The target is a virion structural protein, or possibly one domain of it, from the tailed bacteriophages of the class Caudoviricetes. Its binding site combines helices, strands and loops, with aromatic and aliphatic side chains lying among polar ones.

Target sequence: MAQTLQEKFIDLINTKNPGLNLTLADVTFGDPAPYTPSTEGDARNTVLTLTAKPESPGFRGSKEYHFTRFNLTHPNGEDAYSWAVTDVHEPWQDDAYALQQFNMNLPNDKPTLDDVTITRWTVPEEPNNLYVKIKLHDTLLKWWGSFVIQVEDVGKQQLMFATGELDGFN

The starting design is an 85-residue minibinder: QENPNYIPVTIEFESDDIDPKNFKIEVKDGKFYLVSGDKEILLESEELKLAAKRFLDDGFYVLAMPSKLGENRYRLQMLIFQEVF

A model of the two together, with the target as the first chain:
Amino acid sequence: MAQTLQEKFIDLINTKNPGLNLTLADVTFGDPAPYTPSTEGDARNTVLTLTAKPESPGFRGSKEYHFTRFNLTHPNGEDAYSWAVTDVHEPWQDDAYALQQFNMNLPNDKPTLDDVTITRWTVPEEPNNLYVKIKLHDTLLKWWGSFVIQVEDVGKQQLMFATGELDGFN
Amino acid sequence: QENPNYIPVTIEFESDDIDPKNFKIEVKDGKFYLVSGDKEILLESEELKLAAKRFLDDGFYVLAMPSKLGENRYRLQMLIFQEVF
């Protein structure tokens, strides 16, 4: 049986704090937020507050935890598309299809349609391209950021490369 | 600046037709393969060697998108993540 991400998070806390025996039922999760560590090389980029529930028999108060989420905003810091795929455009108009292509090689913890906002645009100077942006909601425990897929339909030919010198027209 | 969470990889390779909508990235003996139907294509690059060394013992995720460049020519773009929990 697969654990939820919140259950995995609690397990990490207990591993770092032997004997604490915290349970998911003891706490309320706050929203993840960006965190900038003071130590160079520290990959922790997220802070999240757990708050003990009033009904917890063994815990009170709250505590900030620092951890790492995958920020998928373009690795070079650019907000432009990161990846190209060769495909016809029509299936990519379906959010479920686009998300499946994004998720297909993830072994677990796949984002769902409720975890993402998918937007699309075209560029007039690029008639063969459809751009698909998958925005991962900032409240997710494992992910944040966005990922752009350039869908290039190479089955279309540009008319400017066709010959305009015709033979006969009656 | 290198991001410690993931390694971007771009590889061009030759193959008979593969299905870019139905494939897997598999790892065997620290080597990455693209598997599509009966085809198994060894993927090689310096970035993949780094990814294998950095991430594979700790668990990993892959986002991958193959593109067809021409007859029997493909480009595979990947983002390889260390699983952190």

All structures and outcomes here are computed, so a change in binding is always a prediction and never a measurement. Each round mutates the running best and is compared with it.

## Round 1: position 65

What does M65F, in the binder's fifth strand, do? The modelled interface improves. Methionine lies against the target's W83, Q101 and I149; phenylalanine keeps W83 and I149 and trades Q101 for F147. A rigid ring probably suits this aromatic patch better than a flexible chain. The binder's neighbouring P66 also gains a backbone hydrogen bond with the target's T86. M65F is carried forward.

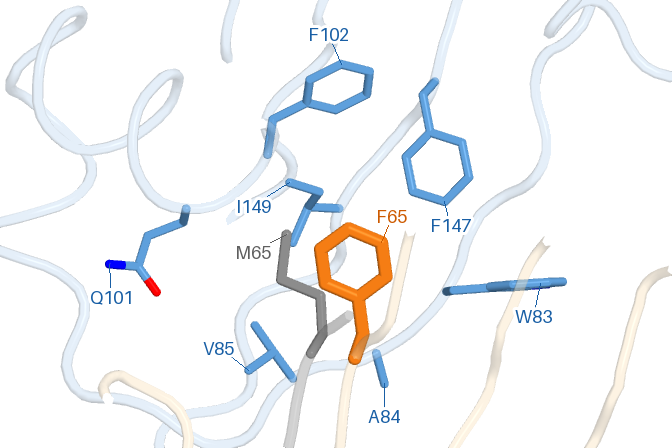
M65F is shown with the old side chain in gray, the new one in orange and target residues, including W83, F147 and I149, in blue. In every panel, a dashed line is a polar contact in that particular model; only those that persist from model to model count as bonds in the text.

## Round 2: positions 68, 78 and 84

How do K68Y, M78I and V84Q fare together? They make the modelled interface deteriorate. The two strand positions change little: 68 keeps its backbone hydrogen bond to the target's T86, and 78 still only grazes W83. In the binder's tail, however, valine 84 rests on the target's F70 and K142, while glutamine merely brushes T68. That loss is a plausible cause, though no mutation is isolated. All three are dropped.

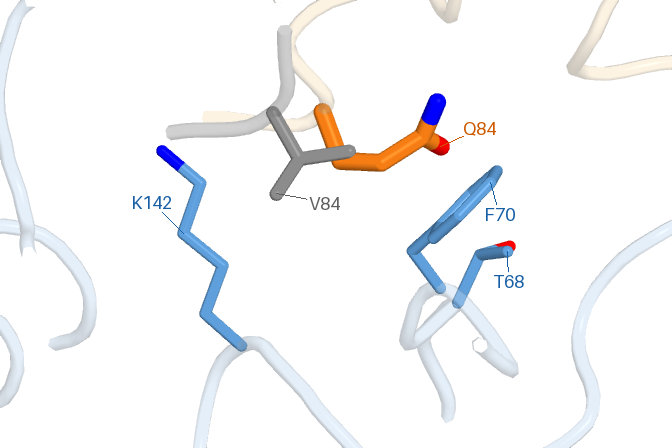
V84Q is shown with target residues T68, F70 and K142.

## Round 3: position 78

And M78Q alone, in the sixth strand? Again the modelled interface deteriorates. Methionine hardly reaches the target's W83, whereas glutamine lies against S82 and hydrogen-bonds to its backbone. But the binder now sits differently, so the new bond may come at the expense of the wider fit. Methionine stays.

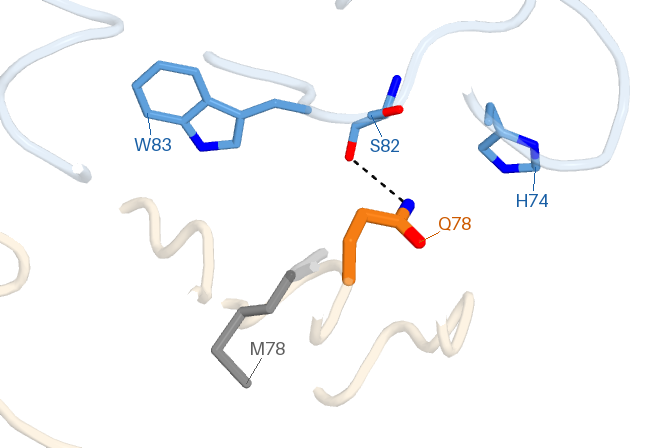
M78Q is shown with target residues H74, S82 and W83.

## Round 4: positions 61, 84 and 85

What follows from Y61N, V84M and F85Y? The result is a poorer modelled interface. Tyrosine 61, in the fifth strand, covers the target's L106, P107, N108 and W143 and hydrogen-bonds to N108 and K142; the smaller asparagine keeps only L106 and P107. Methionine 84 gives up F70 and K142. The terminal phenylalanine 85 nestles among the target's L5, F9, L12, F67 and L141, but tyrosine scarcely meets L12, perhaps because its hydroxyl is costly to bury. Any of these losses could matter, and the set is discarded.

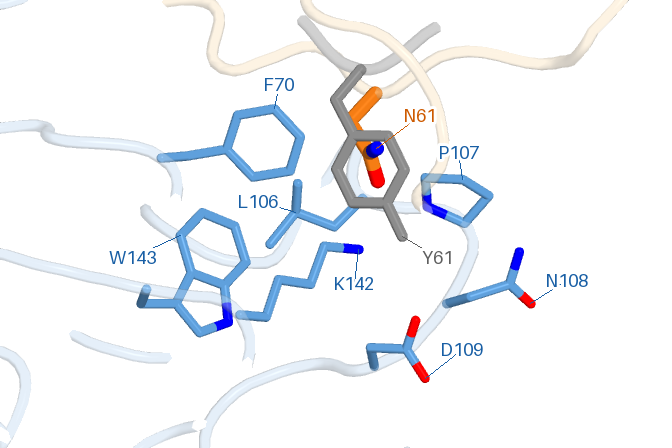
Y61N is shown with target residues including L106, P107, N108, K142 and W143.

## Round 5: position 68

Does K68V, at the end of the fifth strand, make a difference? The modelled interface is essentially unchanged. Like lysine, and tyrosine earlier, valine touches the target's T86 and makes a backbone hydrogen bond to it. A main-chain bond needs no particular side chain, which may explain the tolerance. Lysine is retained.

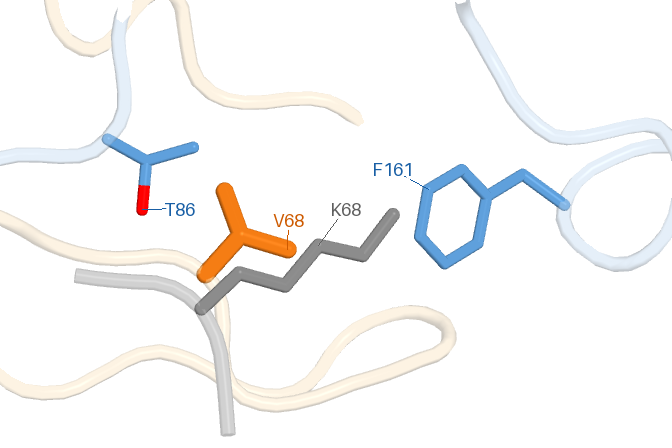
K68V is shown with target residues T86 and F161.

## Round 6: positions 81, 83 and 85

What about F81M in the sixth strand, with E83K and F85H in the tail? Together they leave the modelled interface worse. Methionine 81 keeps the target's F70 and adds L72, and position 83 is marginal before and after. Histidine 85, though, makes no lasting contact, losing both the hydrophobic pocket and the backbone bond to the target's K142. A polar ring in an oily pocket is the likeliest, if unproven, explanation. None is kept.

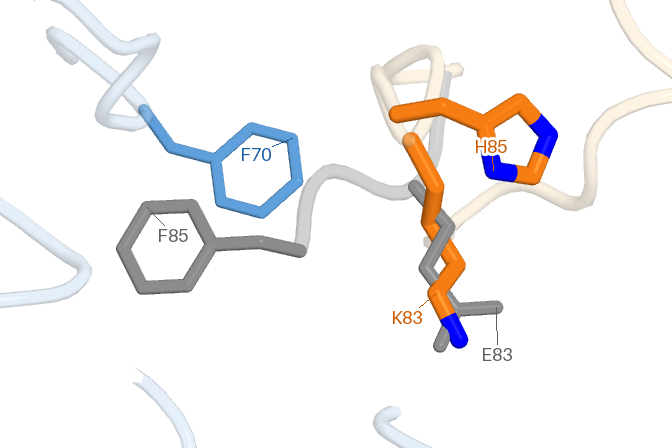
F85H and E83K are shown with target residue F70, the old binder laid onto the new pose.

## Round 7: position 63

What happens with L63Y, in the fifth strand? The modelled interface deteriorates sharply. Leucine fits among the target's L72, F102, L106 and F147; with tyrosine, the binder cannot be placed on the target with confidence. There are no reliable new contacts to read, but a larger, hydroxyl-tipped ring plausibly overfills this nonpolar space. Leucine remains.

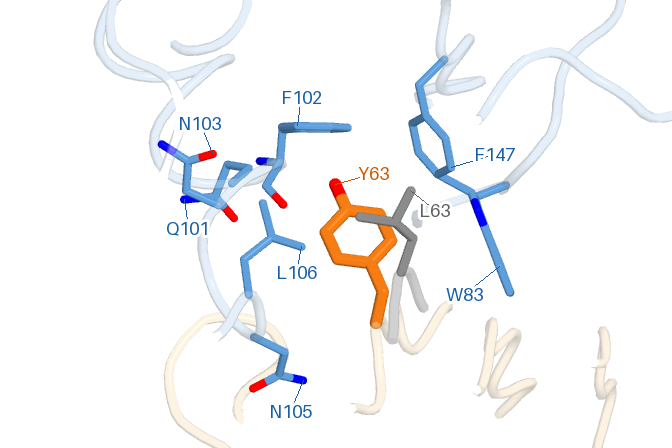
L63Y is shown with target residues including F102, L106 and F147.

## Round 8: position 21

How does the loop mutation K21T turn out? It improves the modelled interface. Lysine lies along the target's D87 and Y97; threonine keeps D87, leaves Y97 and gains a backbone hydrogen bond to Q101. The shorter side chain may let the loop settle against the target's helix. Lysine's salt bridge to D87 comes and goes in earlier models, so losing the charge probably costs little. K21T joins M65F in the running best.

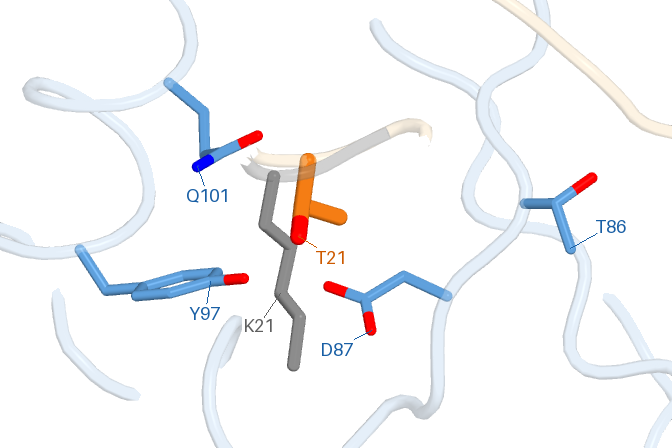
K21T is shown with target residues T86, D87, Y97 and Q101.

## Round 9: positions 66, 73 and 84

Where do P66L, R73I and V84T lead? The modelled interface suffers a large deterioration, and the binder shifts. Proline 66, in the fifth strand, shares a backbone hydrogen bond with the target's T86; leucine loses it and only skims W83 and N105. Position 73, in the sixth strand, has no stable contact either way. Threonine 84 keeps the target's T68 but loses F70 and K142. Proline may hold the backbone in a useful shape, though the effects cannot be separated here. The trio is set aside.

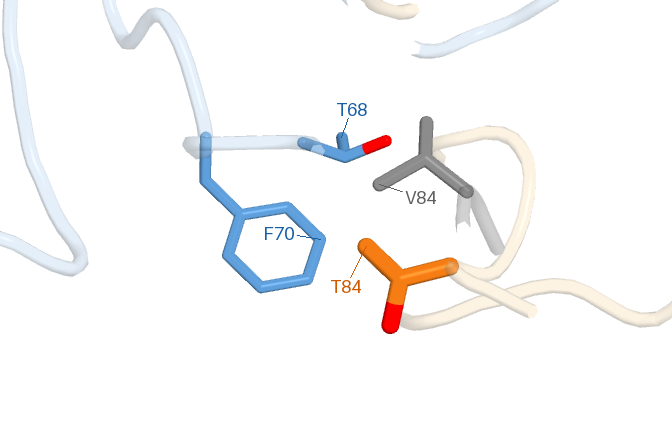
V84T is shown with target residues T68 and F70, the old binder laid onto the new pose.

## Round 10: position 6

What does Y6Q do in the first strand? The modelled interface holds about level. Tyrosine leans on the target's Y81 and hydrogen-bonds to it and to the T73 backbone. Glutamine bonds to the N71 backbone instead, so one polar contact seems able to stand in for others. The running best keeps tyrosine.

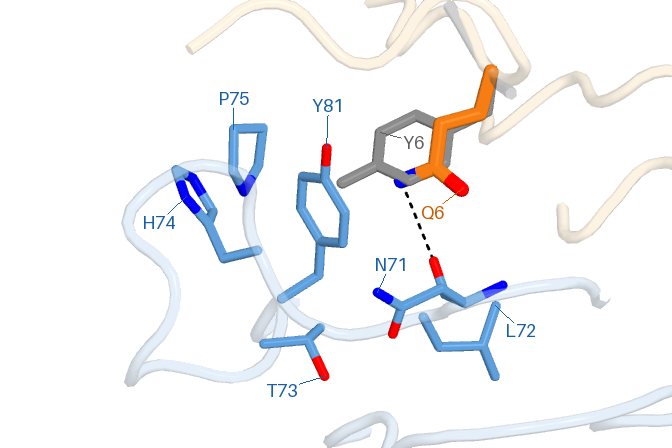
Y6Q is shown with target residues including N71, T73 and Y81.

## Round 11: position 82

What is the effect of Q82K, at the start of the tail? There is no appreciable change in the modelled interface. Both side chains sit at the fringe of the target's F70, and the added charge finds no partner. The mutation is not adopted.

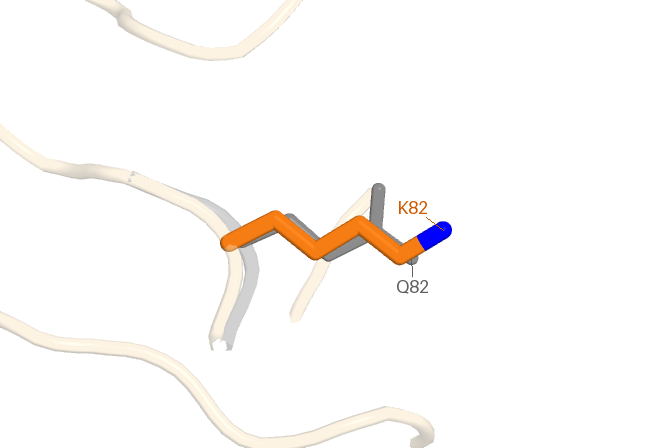
Q82K is shown with no target residue close enough to be drawn.

## Round 12: position 6

How does Y6R compare with the running best? The modelled interface comes out much the same. Arginine preserves tyrosine's contact with the target's Y81 and its bond to the T73 backbone, and swaps the hydrogen bond to Y81 for one to the N71 backbone. Tyrosine, glutamine and arginine can all donate hydrogen bonds to this target loop, which may be why they perform alike. Tyrosine stays.

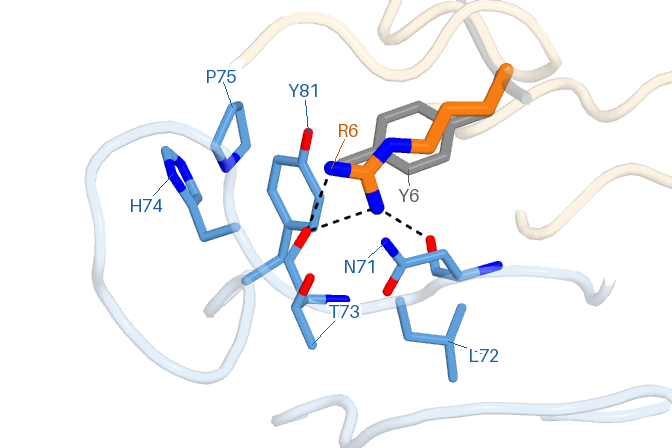
Y6R is shown with target residues including N71, T73 and Y81.

## Round 13: position 83

What comes of E83Q, in the tail? It leaves the modelled interface about where it was. Glutamate grazes the target's F70 and N108, and glutamine only N108. The starting design has this glutamate near the target's D109, yet removing the charge brings no evident gain, suggesting that any repulsion is weak. Glutamate is kept.

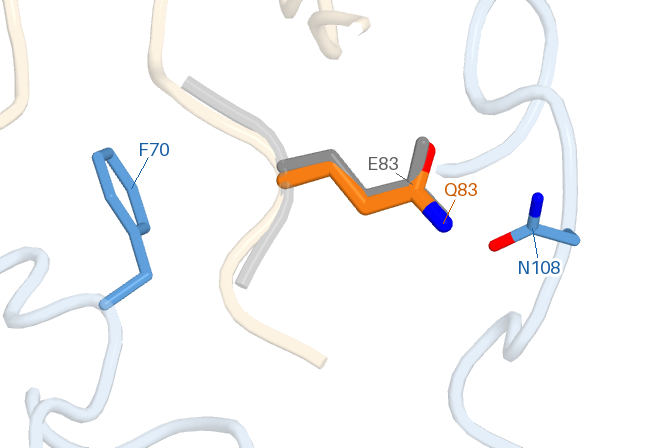
E83Q is shown with target residues F70 and N108.

## Round 14: positions 60, 77 and 84

What do F60V, Q77R and V84T do as a group? With them, the modelled interface improves. Loop position 60 stays at the margin of the target's P107, and arginine 77, in the sixth strand, lies on W83 as glutamine does. Threonine 84 keeps valine's contacts with F70 and K142 and hydrogen-bonds to the T68 backbone; it is branched like valine but carries a hydroxyl.

Nearby, the binder's L56 meets the target's F70 and its D58 bonds to N108, while its Y61 loses hydrogen bonds to N108 and K142. No single mutation can take the credit, although V84T's presence here suggests it does not by itself explain round 9. All three are carried forward.

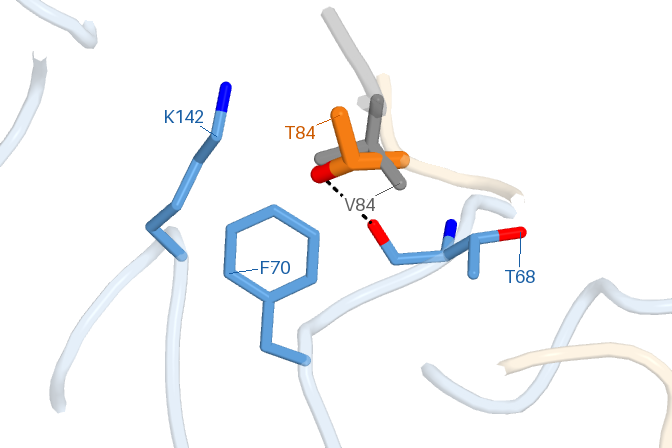
V84T is shown with target residues T68, F70 and K142.

## Round 15: position 4

What does P4Q change, in the binder's opening loop? The modelled interface neither improves nor deteriorates noticeably. Proline touches the target's A43 and glutamine touches P75, while the binder's N3 gains a bond to the D42 backbone. This looks like an even exchange at the rim, and proline remains.

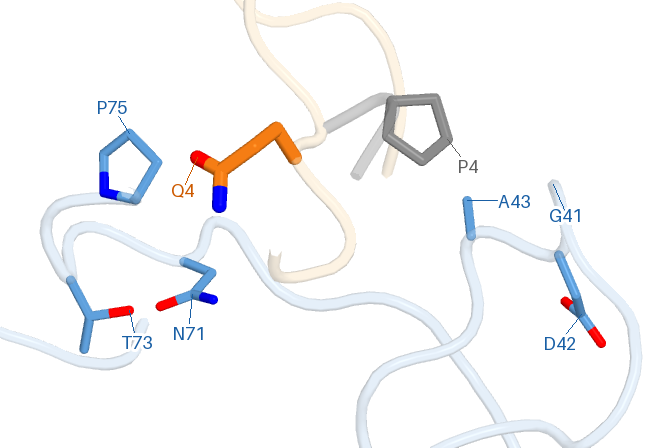
P4Q is shown with target residues including D42, A43 and P75.

## Round 16: position 79

How does L79D fare in the sixth strand? The modelled interface deteriorates badly. Leucine sits against the target's Y81, W83 and F147, and aspartate retains only W83. The likely cost is twofold: nonpolar contact is lost, and a carboxylate is shielded from water with no positive partner. Leucine is retained.

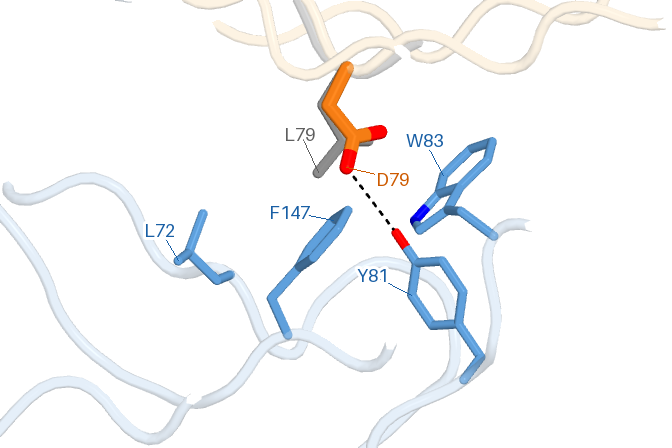
L79D is shown with target residues L72, Y81, W83 and F147.

## Round 17: position 23

What results from the loop mutation F23T? A worse modelled interface. Phenylalanine rests on the target's M104, whereas threonine appears too small to do more than brush M104 and N105. The binder's L56 and D58 also lose their contacts with the target's F70 and N108, so the cost may not be purely local. Phenylalanine stays.

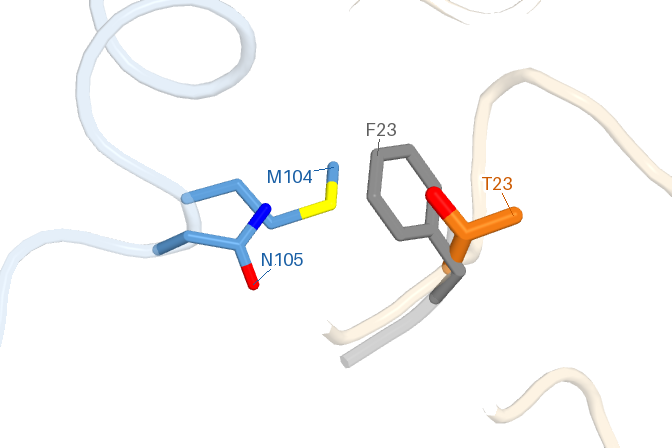
F23T is shown with target residues M104 and N105.

## What this target wants

The best design overall comes from round 14 and carries K21T, F60V, M65F, Q77R and V84T. Its modelled interface is greatly improved over the start and is predicted with confidence.

Final sequence: QENPNYIPVTIEFESDDIDPTNFKIEVKDGKFYLVSGDKEILLESEELKLAAKRFLDDGVYVLAFPSKLGENRYRLRMLIFQETF

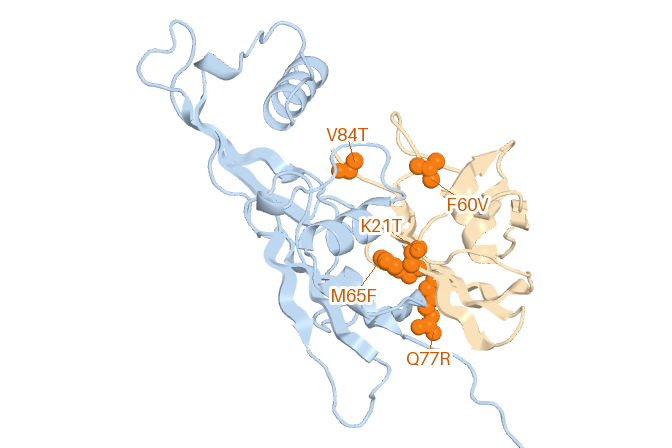
The whole final complex is shown with the target in pale blue, the binder in pale orange and the side chains that differ from the start as orange spheres.

The predictions favor a hydrophobic centre on the binder's fifth and sixth strands: leucine at 63 against the target's L72, F102 and L106, phenylalanine at 65 against F147 and I149, and leucine at 79 against Y81 and W83. Around it, they favor phenylalanine at 23 over the target's M104, and threonine rather than lysine at 21.

Less certainly, because these positions change only in groups, they favor tyrosine at 61, proline at 66, a short branched residue at 84 and phenylalanine at 85 for the pocket around the target's L12 and F67. Binder positions 4, 6, 68, 82 and 83 tolerate the single substitutions tried.

The predictions argue against tyrosine at 63, aspartate at 79, a small polar residue at 23, glutamine at 78 and, tentatively, a more polar ring at 85. They favor added hydrogen bonds where the surrounding hydrophobic fit is preserved.